# Fitting a helical minibinder to a DUF2147 protein

A tryptophan on one of the target's strands offered a binder both a broad aromatic face and a ring NH for hydrogen bonding. The target was a DUF2147 domain-containing protein from Betaproteobacteria, and the binder was a 70-residue helical miniprotein.

Target sequence: MNNAFRLNLLQVIAISAKASIYIGSAAIMLFINIADSKPSLPEGMYRVDWNRHVSELCVDHYTNDDWSAKDWQGVLAAQGPICSLHDVRETKTELSWVGKCNQPWVGRVIDVEHRVQARMNRDGSFEISTELSGGLKASIPIRGTPIKGANGKPKPCEPGAKLFRPWN

Starting binder: MSDNEKFQELGKKLEEAFEKVTDSKETLEEVIKEAKELIKEAQKNLKSGINLIIFESVAEQVIEAVKEML

Backbone model:
Amino acid sequence: MNNAFRLNLLQVIAISAKASIYIGSAAIMLFINIADSKPSLPEGMYRVDWNRHVSELCVDHYTNDDWSAKDWQGVLAAQGPICSLHDVRETKTELSWVGKCNQPWVGRVIDVEHRVQARMNRDGSFEISTELSGGLKASIPIRGTPIKGANGKPKPCEPGAKLFRPWN
Amino acid sequence: MSDNEKFQELGKKLEEAFEKVTDSKETLEEVIKEAKELIKEAQKNLKSGINLIIFESVAEQVIEAVKEML
């Protein structure tokens, strides 16, 4: 009885130790993923120049959730283009991928390649370049610069400000 | 009509305008005018910035191609 009780207690300790190891390993993997995942712009107002259209847009925390190839792919799928991802590179300051897309155009489905590149600069500005080739040709340059407040950070978003979404 | 449906309809109108291209200078100038009017319609009616930029680029390529025929 004492040996069976002690064995059961050791089994409980071992289970607890294994659970702690798994939790620790998951936490380490989560930290690594968070540290390497994607760009994060300071929240606030930006002057965004997108292909001769200049506007003042709000970067909120949802903007920063969108800095991935997977979000780009999902946004396009909701609009019609169905894309496979190739050559994906995602760091804190640089994104790039190639999307090979089957997309609707004027009653037919055409093949369009999207070459997407994005960069976050040390001065808080950002650049996104998308080049379309194949069935459609376009160059989509987007540049944003923070509208700095008195403390050198982007000034807070104004109520009702139009939101910046990178892939919209 | 969704933004995507408006985008596709504008694309259709642009292709229909380009199909009118002939050797006539008057017709070429009218195609250019029609393409420019479609750009203004896109600027008014498209909510997606990406769809707007794509349409503007395609329409401008049509305008430049037609101008080279003048």

That tryptophan, Trp105, lay against the binder's first helix, along with the target's Val106 and Arg108. The binder's third helix covered a second patch, including the target's Trp50, His53, Leu132 and Lys137 to Ile140.

All structures and binding effects described here were computed, and none was measured in an experiment. Each candidate was made from, and compared with, the baseline, meaning the best design up to that point.

## 1. G49A and E56D

Together, G49A and E56D were predicted to be tolerated, leaving the baseline unchanged. In the third helix, Ala49 rested against the target's Trp50, which glycine had only grazed. The shorter Asp56 traded a hydrogen bond to the target's His53 for one to Asn51 and a salt bridge with Arg52. Binder Val58 reached the target's Trp105, but binder Asn4 and Ile50 lost their contacts, so gains and losses may have cancelled.

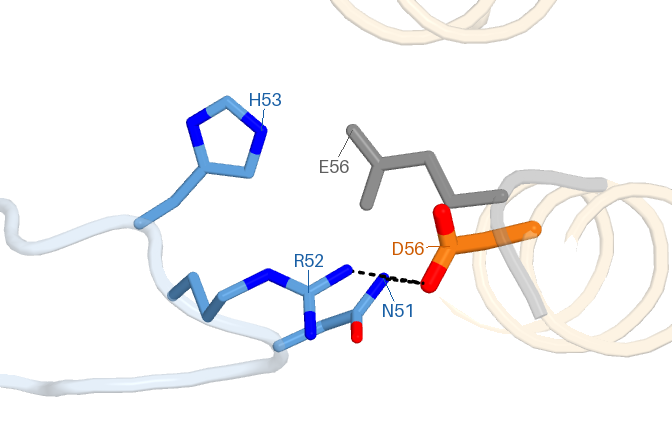
E56D beside the target's Asn51, Arg52 and His53, with the old side chain gray, the new one orange and target residues blue. The close-ups each come from a single predicted structure, whose polar contacts are dashed; a bond that most other predictions lack is treated as absent in the text.

## 2. F7W and Q8R

The pairing of F7W with Q8R brought a large predicted loss. In the first helix, Phe7 had leaned on the target's Trp105, while Gln8 hydrogen-bonded to the backbone of the target's Pro104 and Val106. Both replacements were bulkier and may not have fitted, but no reliable complex emerged, and neither could be blamed individually.

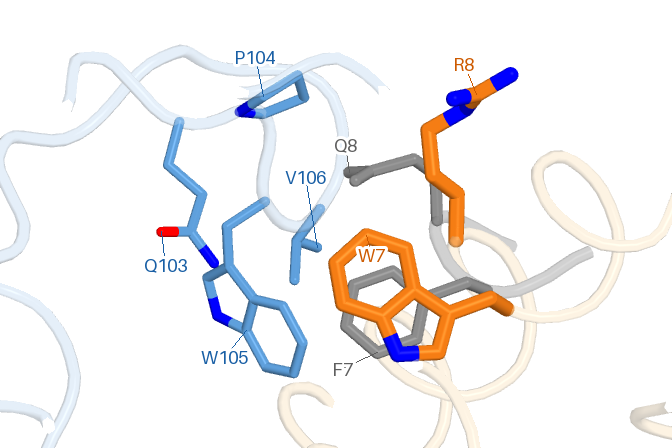
F7W and Q8R near the target's Gln103, Pro104, Trp105 and Val106.

## 3. F7M

With F7M, predicted affinity fell sharply. Methionine still touched the target's Trp105, but farther along the helix, binder Lys12 left the target's Val106 and binder Glu15 lost its hydrogen bond to Trp105. The rigid phenyl ring may have seated the helix in a way a flexible chain could not.

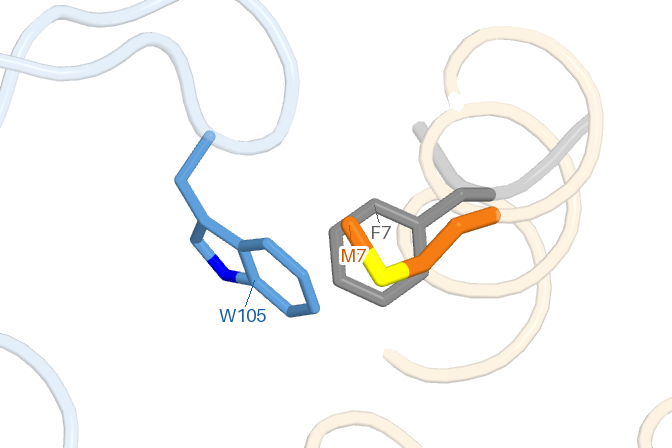
F7M next to the target's Trp105.

## 4. G11W

The G11W candidate was expected to be a much weaker binder. Gly11, in the first helix, had just brushed the target's Trp105 and Val106. Tryptophan contacted the target's Gln103 and Trp105, but the binder shifted. Although binder Gln8, Leu14 and Glu15 found new contacts, Phe7 came off the target's Trp105, Asn4 off Gln79 and Gln8 off Pro104. Glycine's lack of a side chain had probably let the helix lie close.

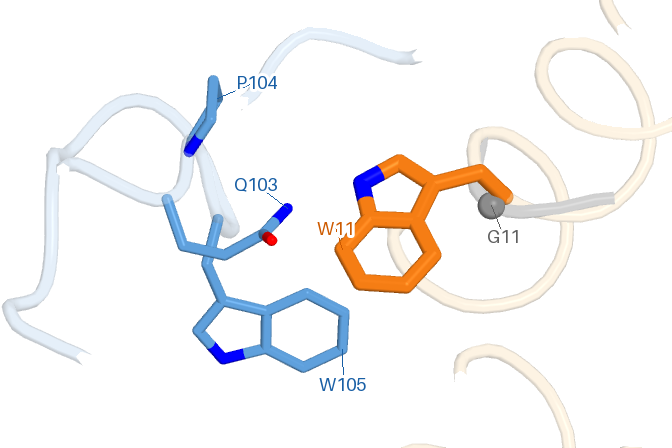
G11W with the target's Gln103, Pro104 and Trp105, the old binder superimposed on the new pose.

## 5. E15G

E15G underperformed in silico. The binder's Glu15 had hydrogen-bonded to the target's Trp105, rested against Val106 and formed a salt bridge with Arg108. Glycine held none of these, and binder Gln8 and Lys12 also lost touch with the target's Val106. The glutamate seemed to tether this end of the first helix.

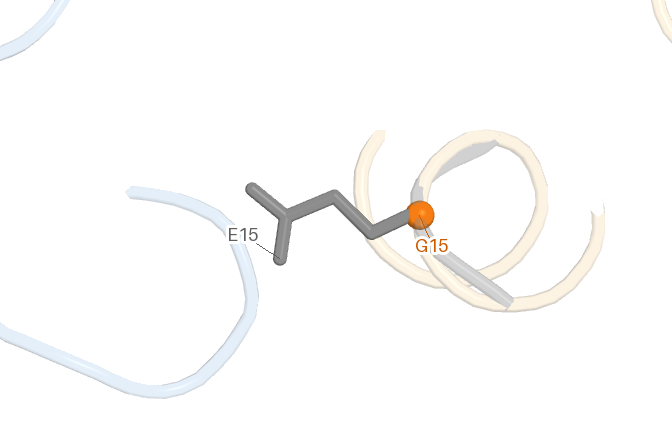
E15G, with the old binder superimposed on the new pose and no target residue near enough to draw.

## 6. N4F and Q8N

Combining N4F and Q8N was predicted to be severely damaging, and the binder could not be placed with any certainty. Phenylalanine could not reproduce the hydrogen bond from binder Asn4 to the backbone of the target's Gln79. Asn8 kept an amide but may have been too short to reach the target's Pro104 and Val106. Their separate effects were unresolved.

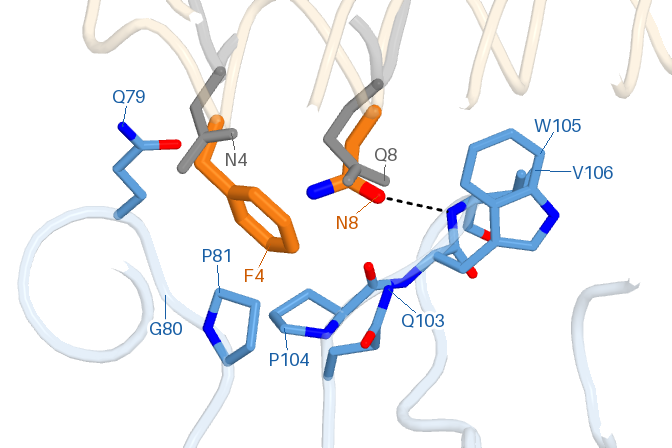
N4F and Q8N near the target's Gln79 to Pro81 and Gln103 to Val106.

## 7. N4L

N4L alone produced a large predicted loss, with no dependable binding mode. Leucine is close to asparagine in size but cannot hydrogen-bond through its side chain to the target's Gln79 backbone. Candidate 1 had lost that bond without an overall penalty, however, so its absence was an incomplete explanation. A hydrophobic group may itself have been unwelcome here.

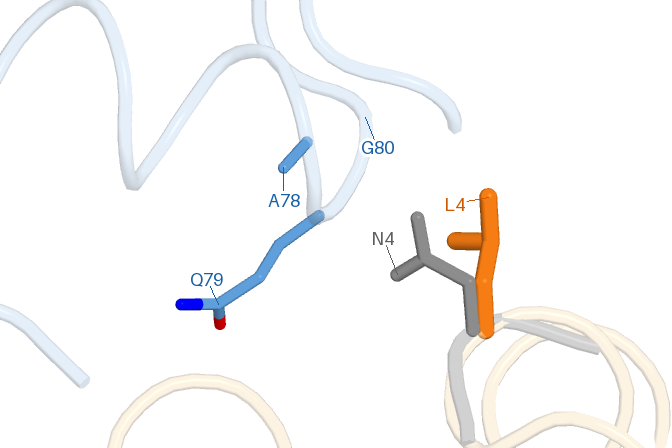
N4L beside the target's Ala78, Gln79 and Gly80.

## 8. G11R and L52I

The candidate carrying G11R and L52I underperformed badly in silico and yielded no trustworthy pose. Arginine put a long chain where glycine had faced the target's Trp105 and Val106, while isoleucine changed the branching of a residue that had met the target's His53. Crowding at position 11 would agree with G11W, although L52I could also have contributed.

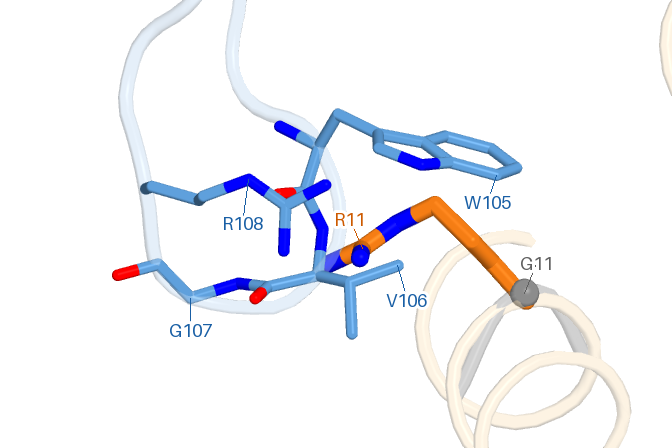
G11R near the target's Trp105 to Arg108, with the variant superimposed on the earlier design's pose.

## 9. F7L and E15G

Predicted affinity dropped steeply for F7L with E15G, and the binder's placement was uncertain. The pair removed both the aromatic ring and the carboxylate that had engaged the target's Trp105. E15G alone had been less damaging, which suggested that leucine, like methionine, was a poor substitute for Phe7.

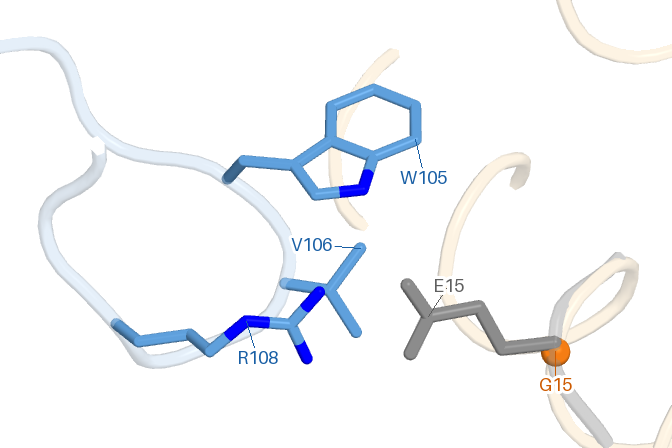
E15G near the target's Trp105, Val106 and Arg108, with the variant superimposed on the earlier design's pose.

## 10. E15W

E15W was expected to give a weaker binder. Despite its size, tryptophan made no lasting contact in place of glutamate's links to the target's Trp105, Val106 and Arg108, though binder Gln8 newly touched Trp105. With both glycine and tryptophan falling short, the acidic group was probably what mattered.

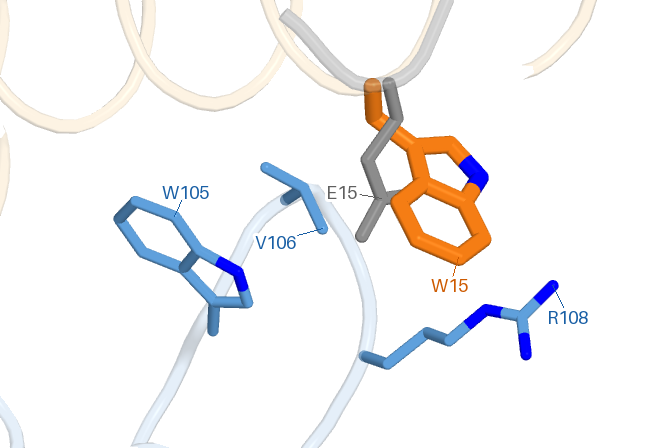
E15W near the target's Trp105, Val106 and Arg108.

## 11. I50R

I50R outperformed the baseline in silico and was carried forward. Early in the third helix, isoleucine had sat against the target's Ile140 and Asn168. Arginine instead hydrogen-bonded to the target's Gln79. Its long chain and polar tip plausibly reached a partner unavailable to a short hydrophobic residue.

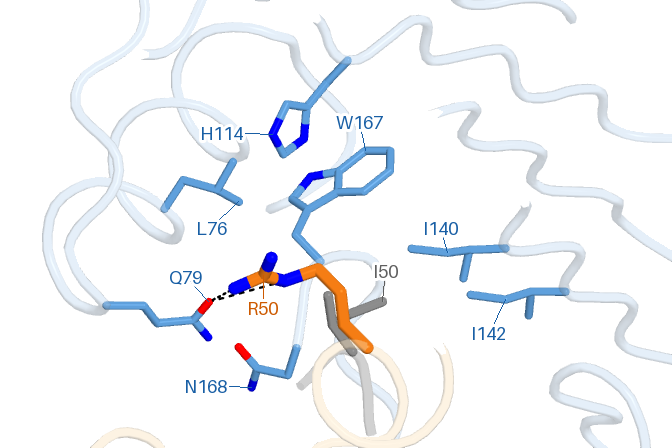
I50R among the target's Leu76, Gln79, His114, Ile140, Ile142, Trp167 and Asn168.

## 12. Q61F

On the I50R baseline, Q61F was predicted to be strongly damaging. Gln61, farther down the third helix, had hydrogen-bonded to the backbone of the target's Lys137. Phenylalanine found no stable partner, and binder Ser57 lost its bond to the same backbone. This stretch of the target appeared to need a polar neighbor.

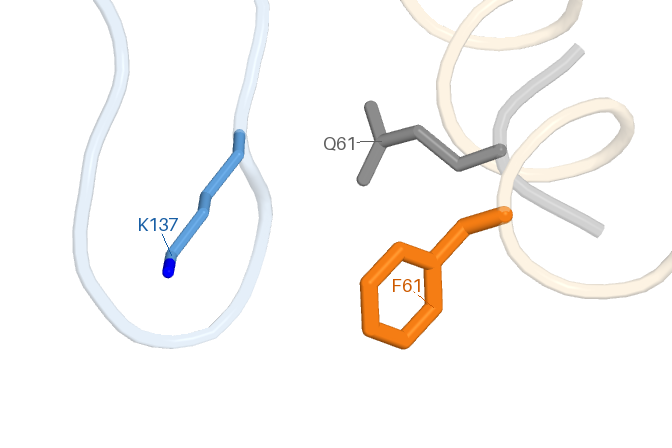
Q61F next to the target's Lys137.

## 13. G49K and S57Q

G49K with S57Q gave a predicted gain, and both joined I50R in the baseline. Where glycine had scarcely reached the target, Lys49 lay against its Trp50 and His53, a suitable setting for lysine's long methylene chain. Ser57 had bonded to the target's Lys137 backbone and touched Ala138. The longer Gln57 lay along Ala138 and Ser139 and bonded to the Ser139 backbone. Either mutation, or both, could have supplied the gain.

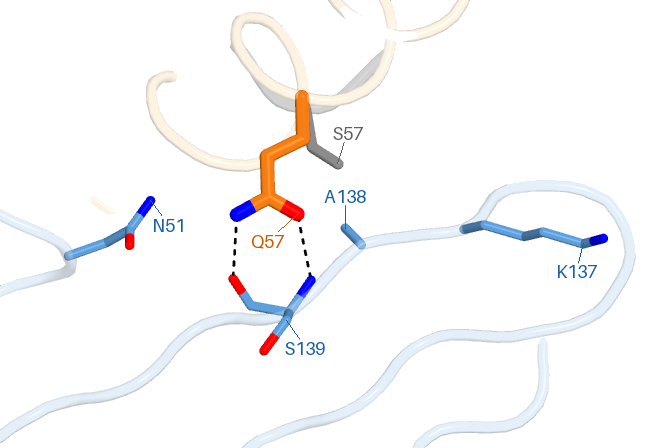
S57Q with the target's Asn51, Lys137, Ala138 and Ser139.

## 14. Q61I

Predicted affinity fell with Q61I. Isoleucine gave up the hydrogen bond to the target's Lys137 backbone and touched the target's Val12 and Ile13 instead. Binder Lys49 left the target's His53. Binder Arg50 lost the bond it had by then formed with the target's His114, while gaining a backbone-to-backbone bond with Asn168. As with Q61F, a nonpolar side chain seemed unable to replace the amide.

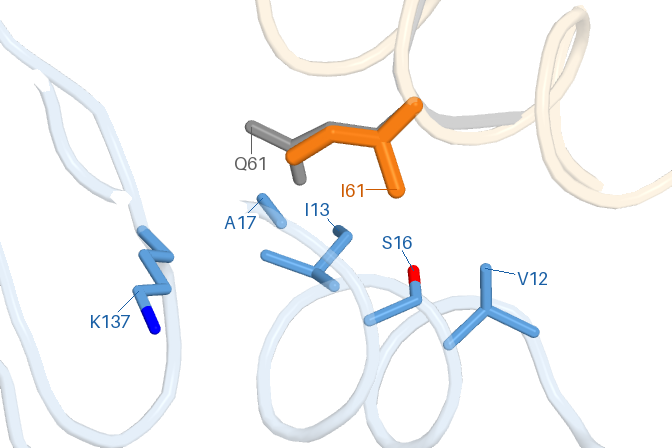
Q61I with the target's Val12, Ile13, Ser16, Ala17 and Lys137, the old binder superimposed on the new pose.

## 15. E56S

E56S was predicted to be tolerated and was not adopted. Serine dropped glutamate's hydrogen bond to the target's His53 and formed no persistent contact of its own. That bond apparently contributed little, consistent with the neutral result in candidate 1.

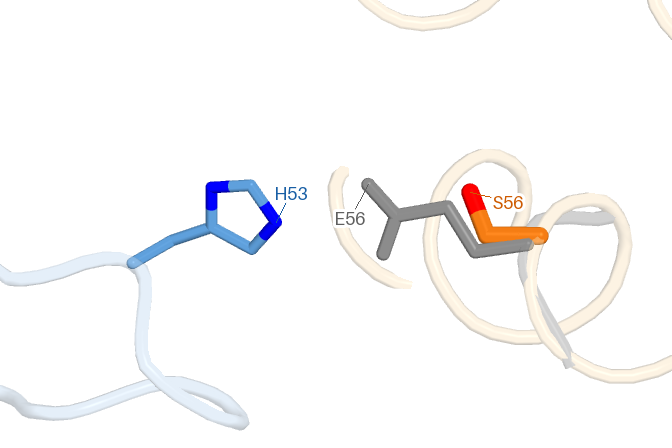
E56S near the target's His53.

## 16. F7M and I54H

F7M together with I54H was expected to make a far weaker binder, and no credible complex was obtained. Ile54, in the third helix, had nestled against the target's Leu132 and Ile140, hydrophobic surroundings that histidine might suit poorly. But F7M, facing the target's Trp105, had already caused a large predicted loss alone, so the effect of I54H remained unknown.

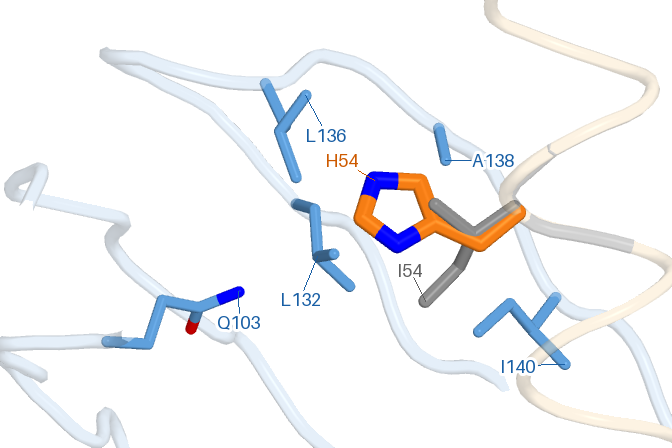
I54H near the target's Gln103, Leu132, Leu136, Ala138 and Ile140, with the variant superimposed on the earlier design's pose.

## 17. K12H

K12H left predicted affinity essentially unchanged, and the baseline kept its lysine. Histidine rested against the target's Val106 just as lysine had, suggesting that this first-helix contact did not depend on a particular shape or a full positive charge.

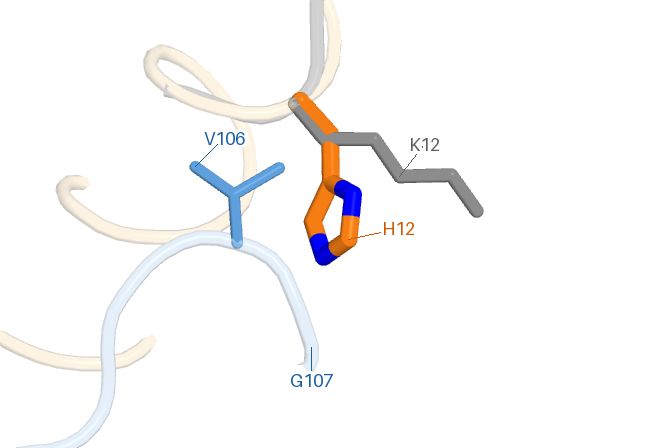
K12H beside the target's Val106 and Gly107.

## What the target wanted from a binder

The best design was candidate 13, carrying G49K, I50R and S57Q. It was expected to be a much stronger binder than the starting design, and its interface was predicted with confidence.

Final binder: MSDNEKFQELGKKLEEAFEKVTDSKETLEEVIKEAKELIKEAQKNLKSKRNLIIFEQVAEQVIEAVKEML

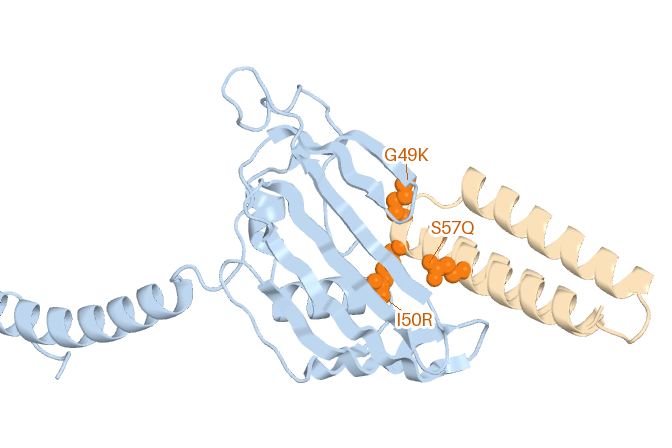
The final complex, with the target pale blue, the binder pale orange and the side chains that differ from the start as orange spheres.

In the binder's first helix, the predictions favored keeping the original fit around the target's Trp105: phenylalanine at 7, glycine at 11 to leave room, and glutamate at 15 to engage Trp105 and Arg108. They also favored the amides of binder Asn4 and Gln8 facing the target's backbone, although Gln8 was never changed alone.

In the third helix, they favored long side chains with polar ends. Binder Arg50, which finally bonded to the target's His114 and lay against Ile140, was advantageous by itself in silico. Lys49, against the target's Trp50 and His53, and Gln57, along Ala138 and Ser139, were supported only as a pair. Glutamine was preferred at 61, facing the target's Lys137 backbone. Binder Ile53 and Ile54 supplied hydrophobic contact around the target's Ile140, though neither was tested in isolation.

Binder positions 12 and 56 accepted the substitutions tried. The predictions argued against bulk at 11, aliphatic replacements at 7, removing the acid at 15, and hydrophobic residues at 4 or 61.